Side-chain swaps in a minibinder against a STAS/SEC14 domain-containing protein

The target is a STAS/SEC14 domain-containing protein from Microscilla marina.

Target sequence: MPPPVFGVFTGKNKHLISLQQPSNYSLLFHYLLITIMELYQNKFVKITYDQEARICIGNWTEETSTATADDFKEWNQRLVEKIEQYKPMGFLANTLNYKFIITPDLQEWSATNVFGRFAKAGVIRIALTVPEDFYSQVALEQFVDEYEGRRIKNRYFSDLGEAKTWLTSLH

Starting binder sequence: MNFDIIFYQFKPYLGDRIKGAINEESLKEFQKFFAEQKEELQKKAEEIAKLDIDFDEKEEKIWKEYKKFQKKVEEKLDELIKRNQ

Predicted starting complex, target first:
């Protein structure tokens, strides 16, 4: 697990960049890779943490098409444990390859056992990246569910970069 | 409680049940019913959000309305599937 913070870049970013040699660009790229920590991985999901952005990231795989209800509960239990440990301000759910069909009873399970713990851990934003065709359908639904006073604000995107930008836009 | 995400998860479940089970006419009827029920749910959620009660109580009340919505939508789909058998 890489160190959580490299203060060497926080106050010097303009000078580091303006003085760059090709090796300095390579070092900067390497530094950015180190700030992303891998927290958990199995065949269904990779959970990482972007320390600088304070965003936890879940990347689900196409193997989720073979998952069971027990697999669903396991990866959510691992996820919520990491959320409680690292207390990110935001969570990015990359579901572009997510294939598991979540039944209403499993949805209720996750509402009681997962999302309440996200809020208690301090999560205030969740971004989900979804396939483009699904995004169009979800965007119509998304507008309906937003109301002031919710503890966690959610948004859906078809682009990972836009999702990350939104998660950090209030800093 | 995260209703946006629960709602997001509900639609693929409905899509899976719909696939190959109902004709185009029934699909249009279902889509209209779903939109109507979603609009009703949103109005109820907005009304609850304005109440002078704490956040956890708001979440519990909205969850109850969401479960009613799910039940109505599933029952409608059950009806349409039977009709197409």
């Amino acid at each position: 697990m890489p160190p959580p913070v490299f203060g060497v870049f926080t106050g010097k970013n303009k000078h580091l960049i303006s003085l760059q040699q090709p090796s300095n660009y390579s070092l900067l790229f390497h530094y950015l890779l180190i700030t992303i920590m891998e927290l958990y991985q199995n065949k269904f999901v990779k959970i990482t943490y972007d320390q600088e952005a304070r965003i936890c990231i879940g990347n689900w795989t196409e193997e989720t098409s073979t998952a069971t209800a027990d697999d669903f509960k396991e990866w959510n239990q691992r996820l919520v444990e990491k959320i409680e440990q690292y207390k990110p301000m935001g969570f990015l759910a990359n579901t572009l390859n997510y294939k598991f069909i979540i039944t209403p009873d499993l949805q209720e399970w996750s509402a009681t056992n997962v999302f309440g713990r996200f809020a208690k851990a301090g999560v205030i934003r969740i971004a989900l990246t979804v396939p483009e065709d699904f995004y169009s359908q979800v965007a119509l639904e998304q507008f309906v569910d937003e109301y002031e006073g919710r503890r966690i604000k959610n948004r859906y995107f078809s682009d990972l970069g836009e999702a990350k930008t939104w998660l950090t836009s209030l800093h | 409680m995260n209703f946006d995400i629960i709602f997001y998860q509900f639609k693929p479940y409905l899509g899976d049940r719909i696939k190959g089970a109902i004709n185009e006419e029934s699909l249009k009827e279902f889509q209209k019913f779903f939109a109507e029920q979603k609009e009703e749910l949103q109005k109820k959620a907005e009304e609850i959000a304005k109440l002078d009660i704490d956040f956890d109580e708001k979440e519990e009340k909205i969850w109850k309305e969401y479960k009613k919505f799910q039940k109505k939508v599933e029952e409608k789909l059950d009806e349409l599937i039977k009709r197409n058998q």

All structures and binding outcomes described here come from computation, and none has been measured.

The first step makes two swaps in the binder's first helix, F3L and I5T. F3 has no lasting contact with the target, while I5 rests against the target's F115, I126, L128 and N154. What the pair produces is much weaker predicted binding, and the starting design remains the parent sequence. The variant has no reliable modelled position on the target. Threonine is smaller and more polar than isoleucine and probably suits this largely hydrophobic patch poorly, although F3L may share the blame.

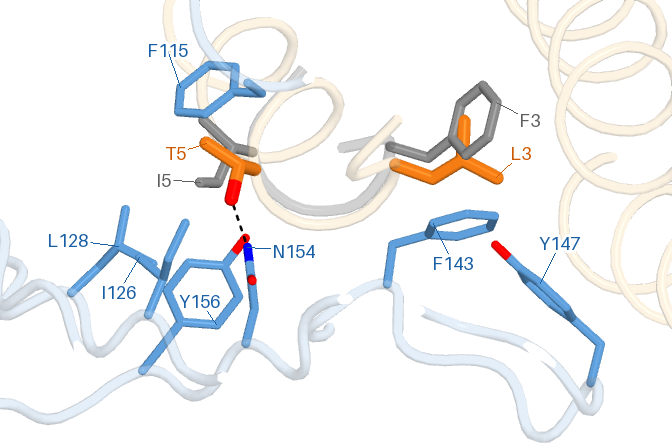
I5T and F3L near the target's F115, I126, L128 and F143, with old side chains in gray, new ones in orange and target residues in blue. The close-ups each come from a single predicted structure, whose polar contacts are dashed; a bond that most other predictions lack is treated as absent in the text.

The next step is D4L, in the same helix, where D4 forms a backbone hydrogen bond with the target's Y156. With D4L, the predicted hold of the binder on the target loosens sharply, and the swap is dropped. Again no dependable complex emerges. Leucine can make the same backbone bond, so that contact does not explain the loss.

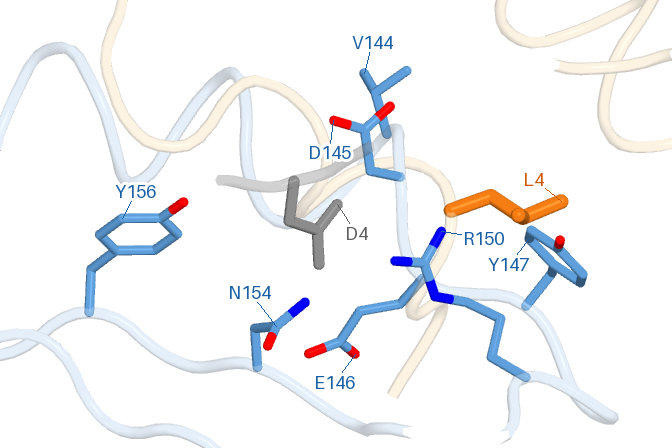
D4L, overlaid on the parent's pose, near the target's D145, R150, N154 and Y156.

In the binder's second helix, K38 forms a salt bridge with the target's E141, and this step swaps it for leucine. With K38L installed, the design is expected to prove a far inferior binder, so lysine stays. The variant cannot be placed with confidence. Leucine has no charge to offer the glutamate, which suggests that the ion pair helps anchor the binder.

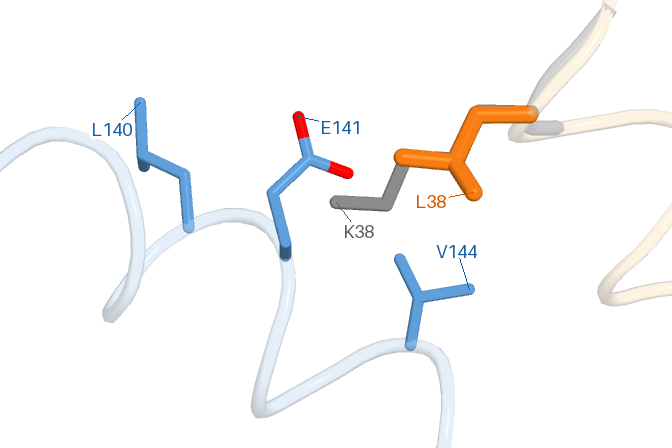
K38L, overlaid on the parent's pose, near the target's L140, E141 and V144.

Y13L alters a first-helix tyrosine that lies against the target's I101 and P104. What it produces is much weaker modelled binding, and the parent sequence stands. The binding arrangement becomes uncertain. Aromatic rings stack well on proline, and leucine, although hydrophobic, may lack the reach and flat face needed here.

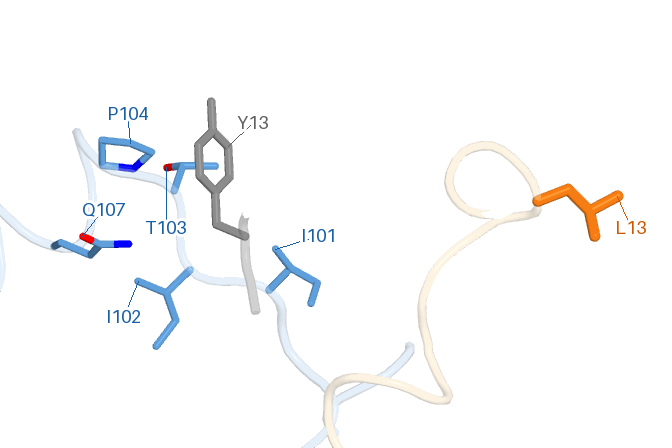
Y13L, overlaid on the parent's pose, near the target's I101, T103 and P104.

The following step combines Q9W with K38L. The binder's Q9, in the first helix, touches the target's I102 and Q107, while K38 pairs with E141. With both swaps, the computed hold loosens greatly, and the pair is discarded. No trustworthy complex is available to inspect. Since K38L alone causes a comparable loss, this result says little about the tryptophan.

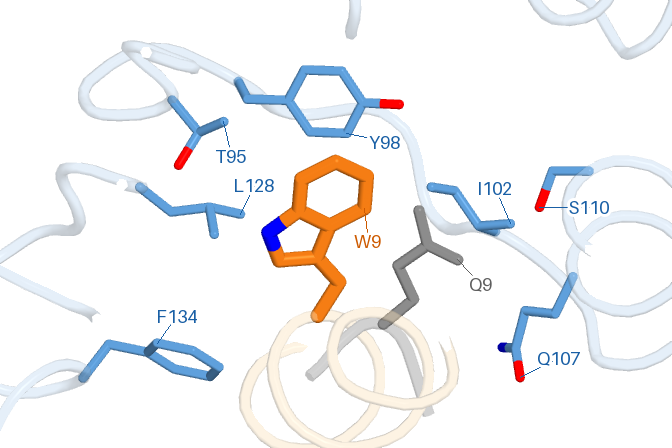
Q9W, overlaid on the parent's pose, near the target's I102, Q107 and S110.

Next come Y13N and D56L. The binder's Y13 covers the target's I101 and P104, whereas D56, in the third helix, makes no persistent contact. With these installed, the design is predicted to be a far inferior binder and is set aside. Its placement is again unresolved. D56L is not tested alone, but both replacements of Y13 remove the ring and accompany large losses, consistent with a need for aromatic packing.

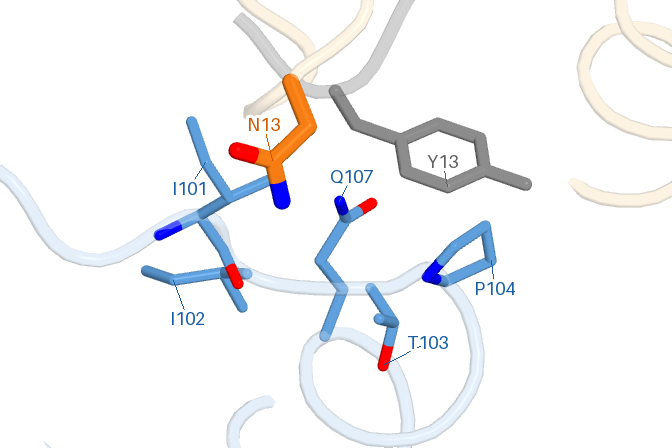
Y13N, overlaid on the parent's pose, near the target's I101, T103 and P104.

P12Q and A49K are then made together. P12, in the binder's first helix, meets the target's F134, and A49, in the second helix, meets Y147. What they produce is much tighter predicted binding, and this variant becomes the parent sequence. Q12 only grazes the target's I101 and F134, K49 still lies against Y147, and the binder's F55 loses contact with R151. The contacts offer no clear explanation. Removing a proline may steady the helix, and lysine's long chain may cover the tyrosine better than alanine does, but neither swap can be credited separately.

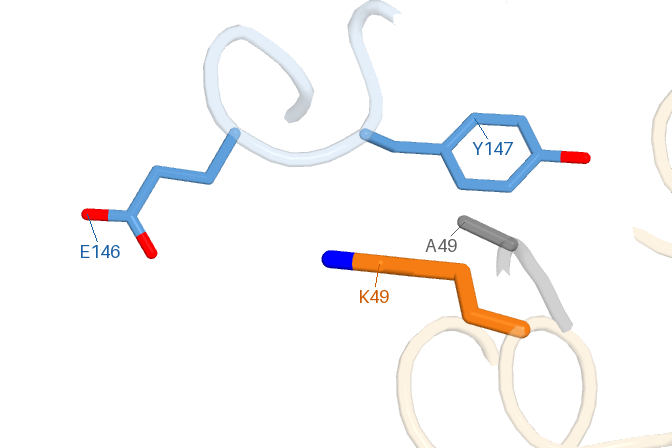
A49K beside the target's E146 and Y147.

On this new parent, F10M replaces a first-helix phenylalanine that rests on the target's P104. With F10M, the modelled hold loosens, so phenylalanine is retained. Methionine merely brushes the target's P104 and Q107, and a new hydrogen bond from the binder's D4 to the backbone of the target's F143 does not compensate. A flexible chain probably covers the proline less well than a rigid ring.

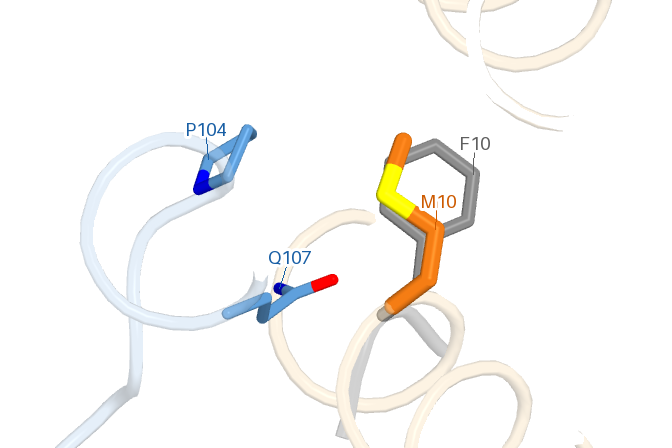
F10M beside the target's P104 and Q107.

E60K reverses a charge in the binder's third helix, at a position with no regular target contact. With it installed, the design is expected to be a roughly equivalent binder, and the parent is kept. K60 also stays clear of the target, which likely explains the indifference. Elsewhere, the binder's D56 gains a salt bridge with the target's R150, and F55 leaves the target's G149.

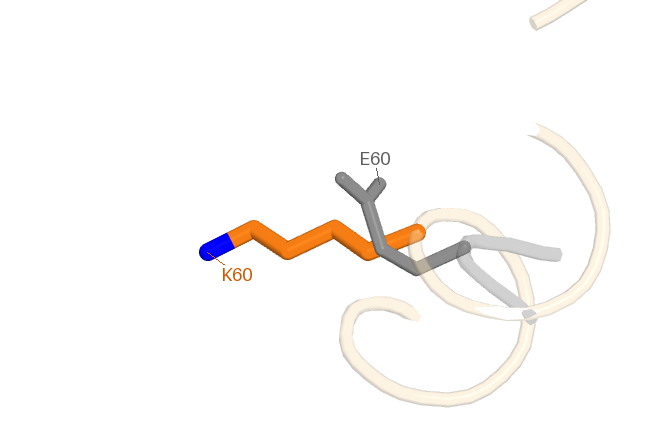
E60K, with no target residue close enough to be drawn.

Further along that helix, Q70I replaces a glutamine that hydrogen-bonds to the target's Q107. What it produces is essentially unaltered predicted binding, and it is not adopted. I70 leans on the target's P104 instead, so hydrophobic contact may offset the lost bond. The binder's Y8 also shifts from the target's V138 to L140, F55 regains R151, and K11 loses a salt bridge with E141.

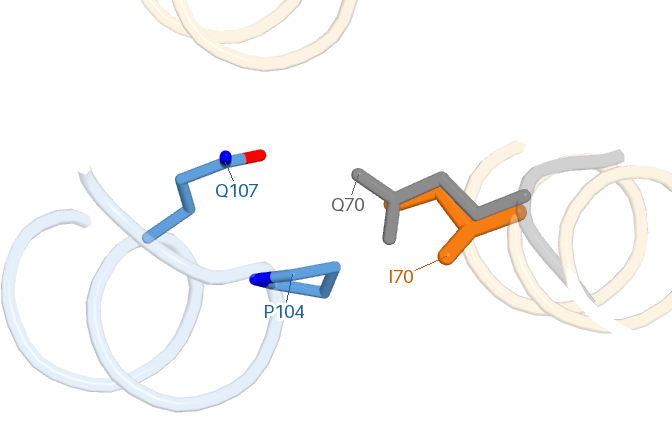
Q70I beside the target's P104 and Q107.

D4Y returns to the binder aspartate whose backbone bonds to the target's Y156. With D4Y, the computed hold loosens, and aspartate stays. Y4 lies against the target's Q142, D145 and Y156, and makes hydrogen bonds involving backbone atoms with Q142 and D145. However, the binder's N2 and I5 both leave the target's F115, and I5 also trades I126 for F134. The bulky ring seems to gain its own contacts by displacing its neighbours from a hydrophobic patch.

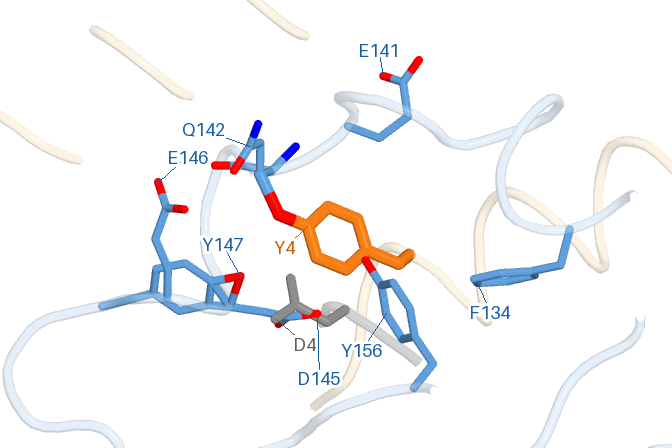
D4Y among the target's Q142, D145 and Y156.

Q9W is now made alone, replacing the binder glutamine that touches the target's I102 and Q107. With Q9W installed, the design is predicted to prove a superior binder, and it becomes the parent sequence. W9 keeps those partners and also reaches the target's F72, S110 and F115. The large indole probably fills a partly aromatic recess that glutamine leaves open. Its earlier pairing with K38L gave no sign of this benefit.

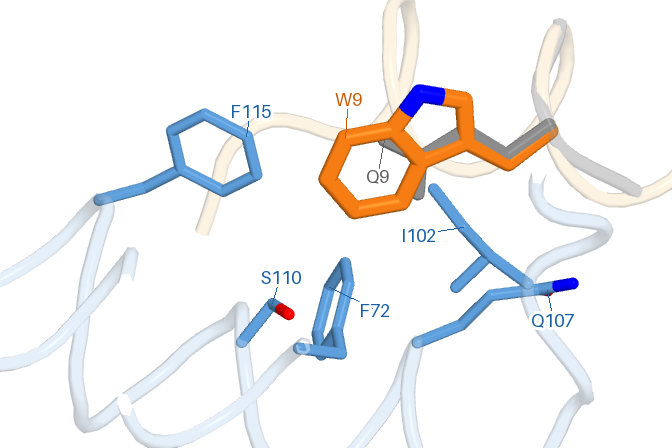
Q9W among the target's F72, I102, Q107, S110 and F115.

Q12M and K58L follow. The binder's Q12 skims the target's I101 and F134, and K58, in the third helix, has no stable contact. What the pair produces is about the same modelled binding, so the parent is unchanged. M12 settles against the target's F134 and L58 against Y147. These added hydrophobic contacts bring no evident net gain.

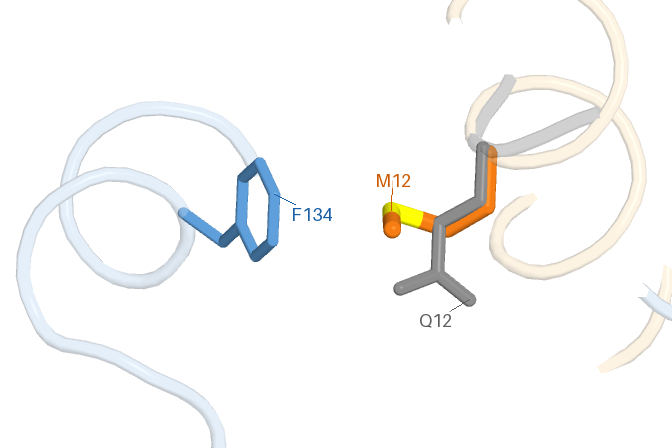
Q12M beside the target's F134.

Another step joins F3H with W9Q. In the current parent, F3 touches the target's V144, and W9 sits among F72, I102, Q107, S110 and F115. With these swaps, the predicted hold loosens, and both are rejected. H3 moves to the target's F143, and Q9 retains only I102 and Q107. New contacts from the binder's I6, F7 and K11 do not make up the difference. Undoing the beneficial tryptophan is a likely cause, while the share due to F3H is unknown.

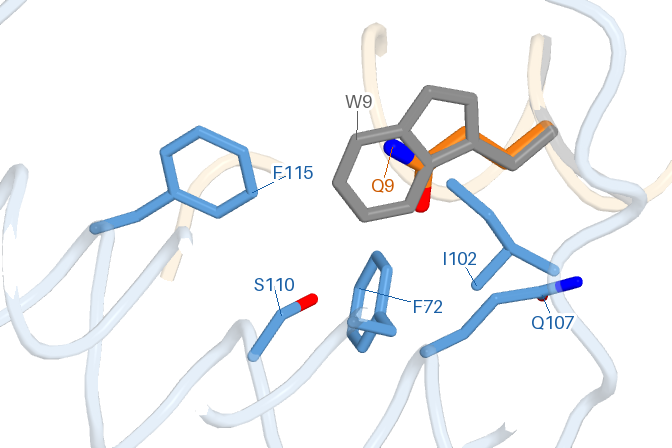
W9Q among the target's F72, I102, Q107, S110 and F115.

D4L is then paired with K49L. The binder's D4 now bonds to the target's Y156 through both backbone and side chain, and K49 lies against Y147. With the two leucines installed, the design is expected to be an inferior binder, and the parent is kept. L4 preserves the backbone bond and touches the target's N154 and Y156, but cannot make the side-chain bond. L49 still meets Y147, while the binder's I6 gains the target's Q107 and F55 loses E148. The two swaps cannot be separated, though every replacement of D4 accompanies a loss, suggesting that a small polar residue belongs there.

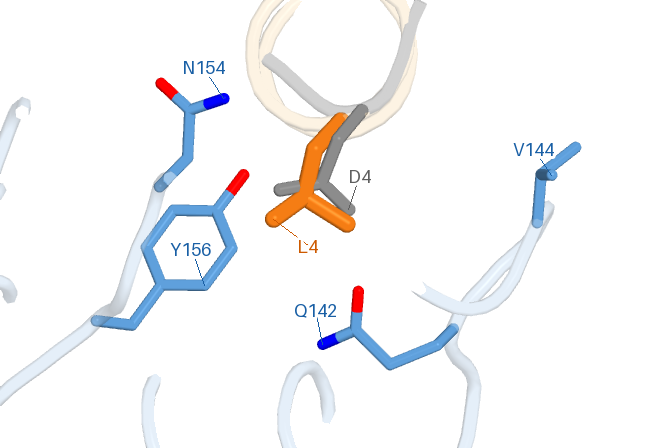
D4L near the target's Q142, V144, N154 and Y156.

The best design overall carries Q9W, P12Q and A49K. It has a confidently modelled interface and is predicted to bind far better than the starting design.

Final binder sequence: MNFDIIFYWFKQYLGDRIKGAINEESLKEFQKFFAEQKEELQKKAEEIKKLDIDFDEKEEKIWKEYKKFQKKVEEKLDELIKRNQ

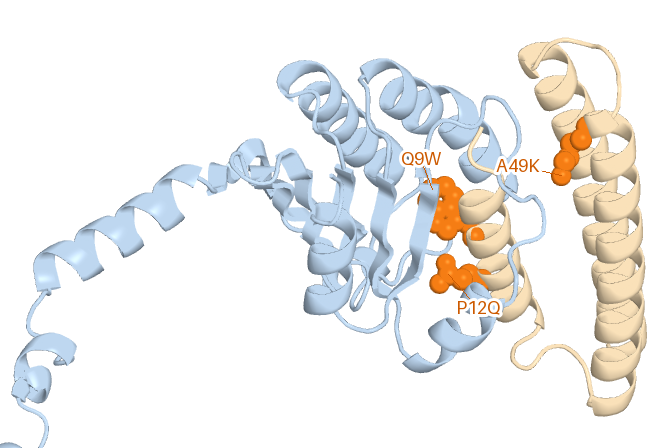
The final complex, with the target in pale blue, the binder in pale orange and the side chains that differ from the start as orange spheres.

For this target, the predictions favor a first helix rich in large hydrophobic side chains. Tryptophan at binder position 9 reaches the target's F72 and F115, and the rings of F10 and Y13 cover the surface around the target's P104. The binder's I5 sits on the target's F115, I126 and L128, and Y8 on V130, F134, V138 and Y156, although neither is tested alone.

Around this core, the predictions favor aspartate at binder position 4, beside the target's Y156, and lysine at 38, opposite the target's E141. Q12 and K49 are supported as a pair, while positions 60 and 70 tolerate the swaps tried. The changes to avoid are removing the rings at 9, 10 or 13, removing the charge at 38, and putting a bulky hydrophobic residue at 4, even one that makes new contacts of its own.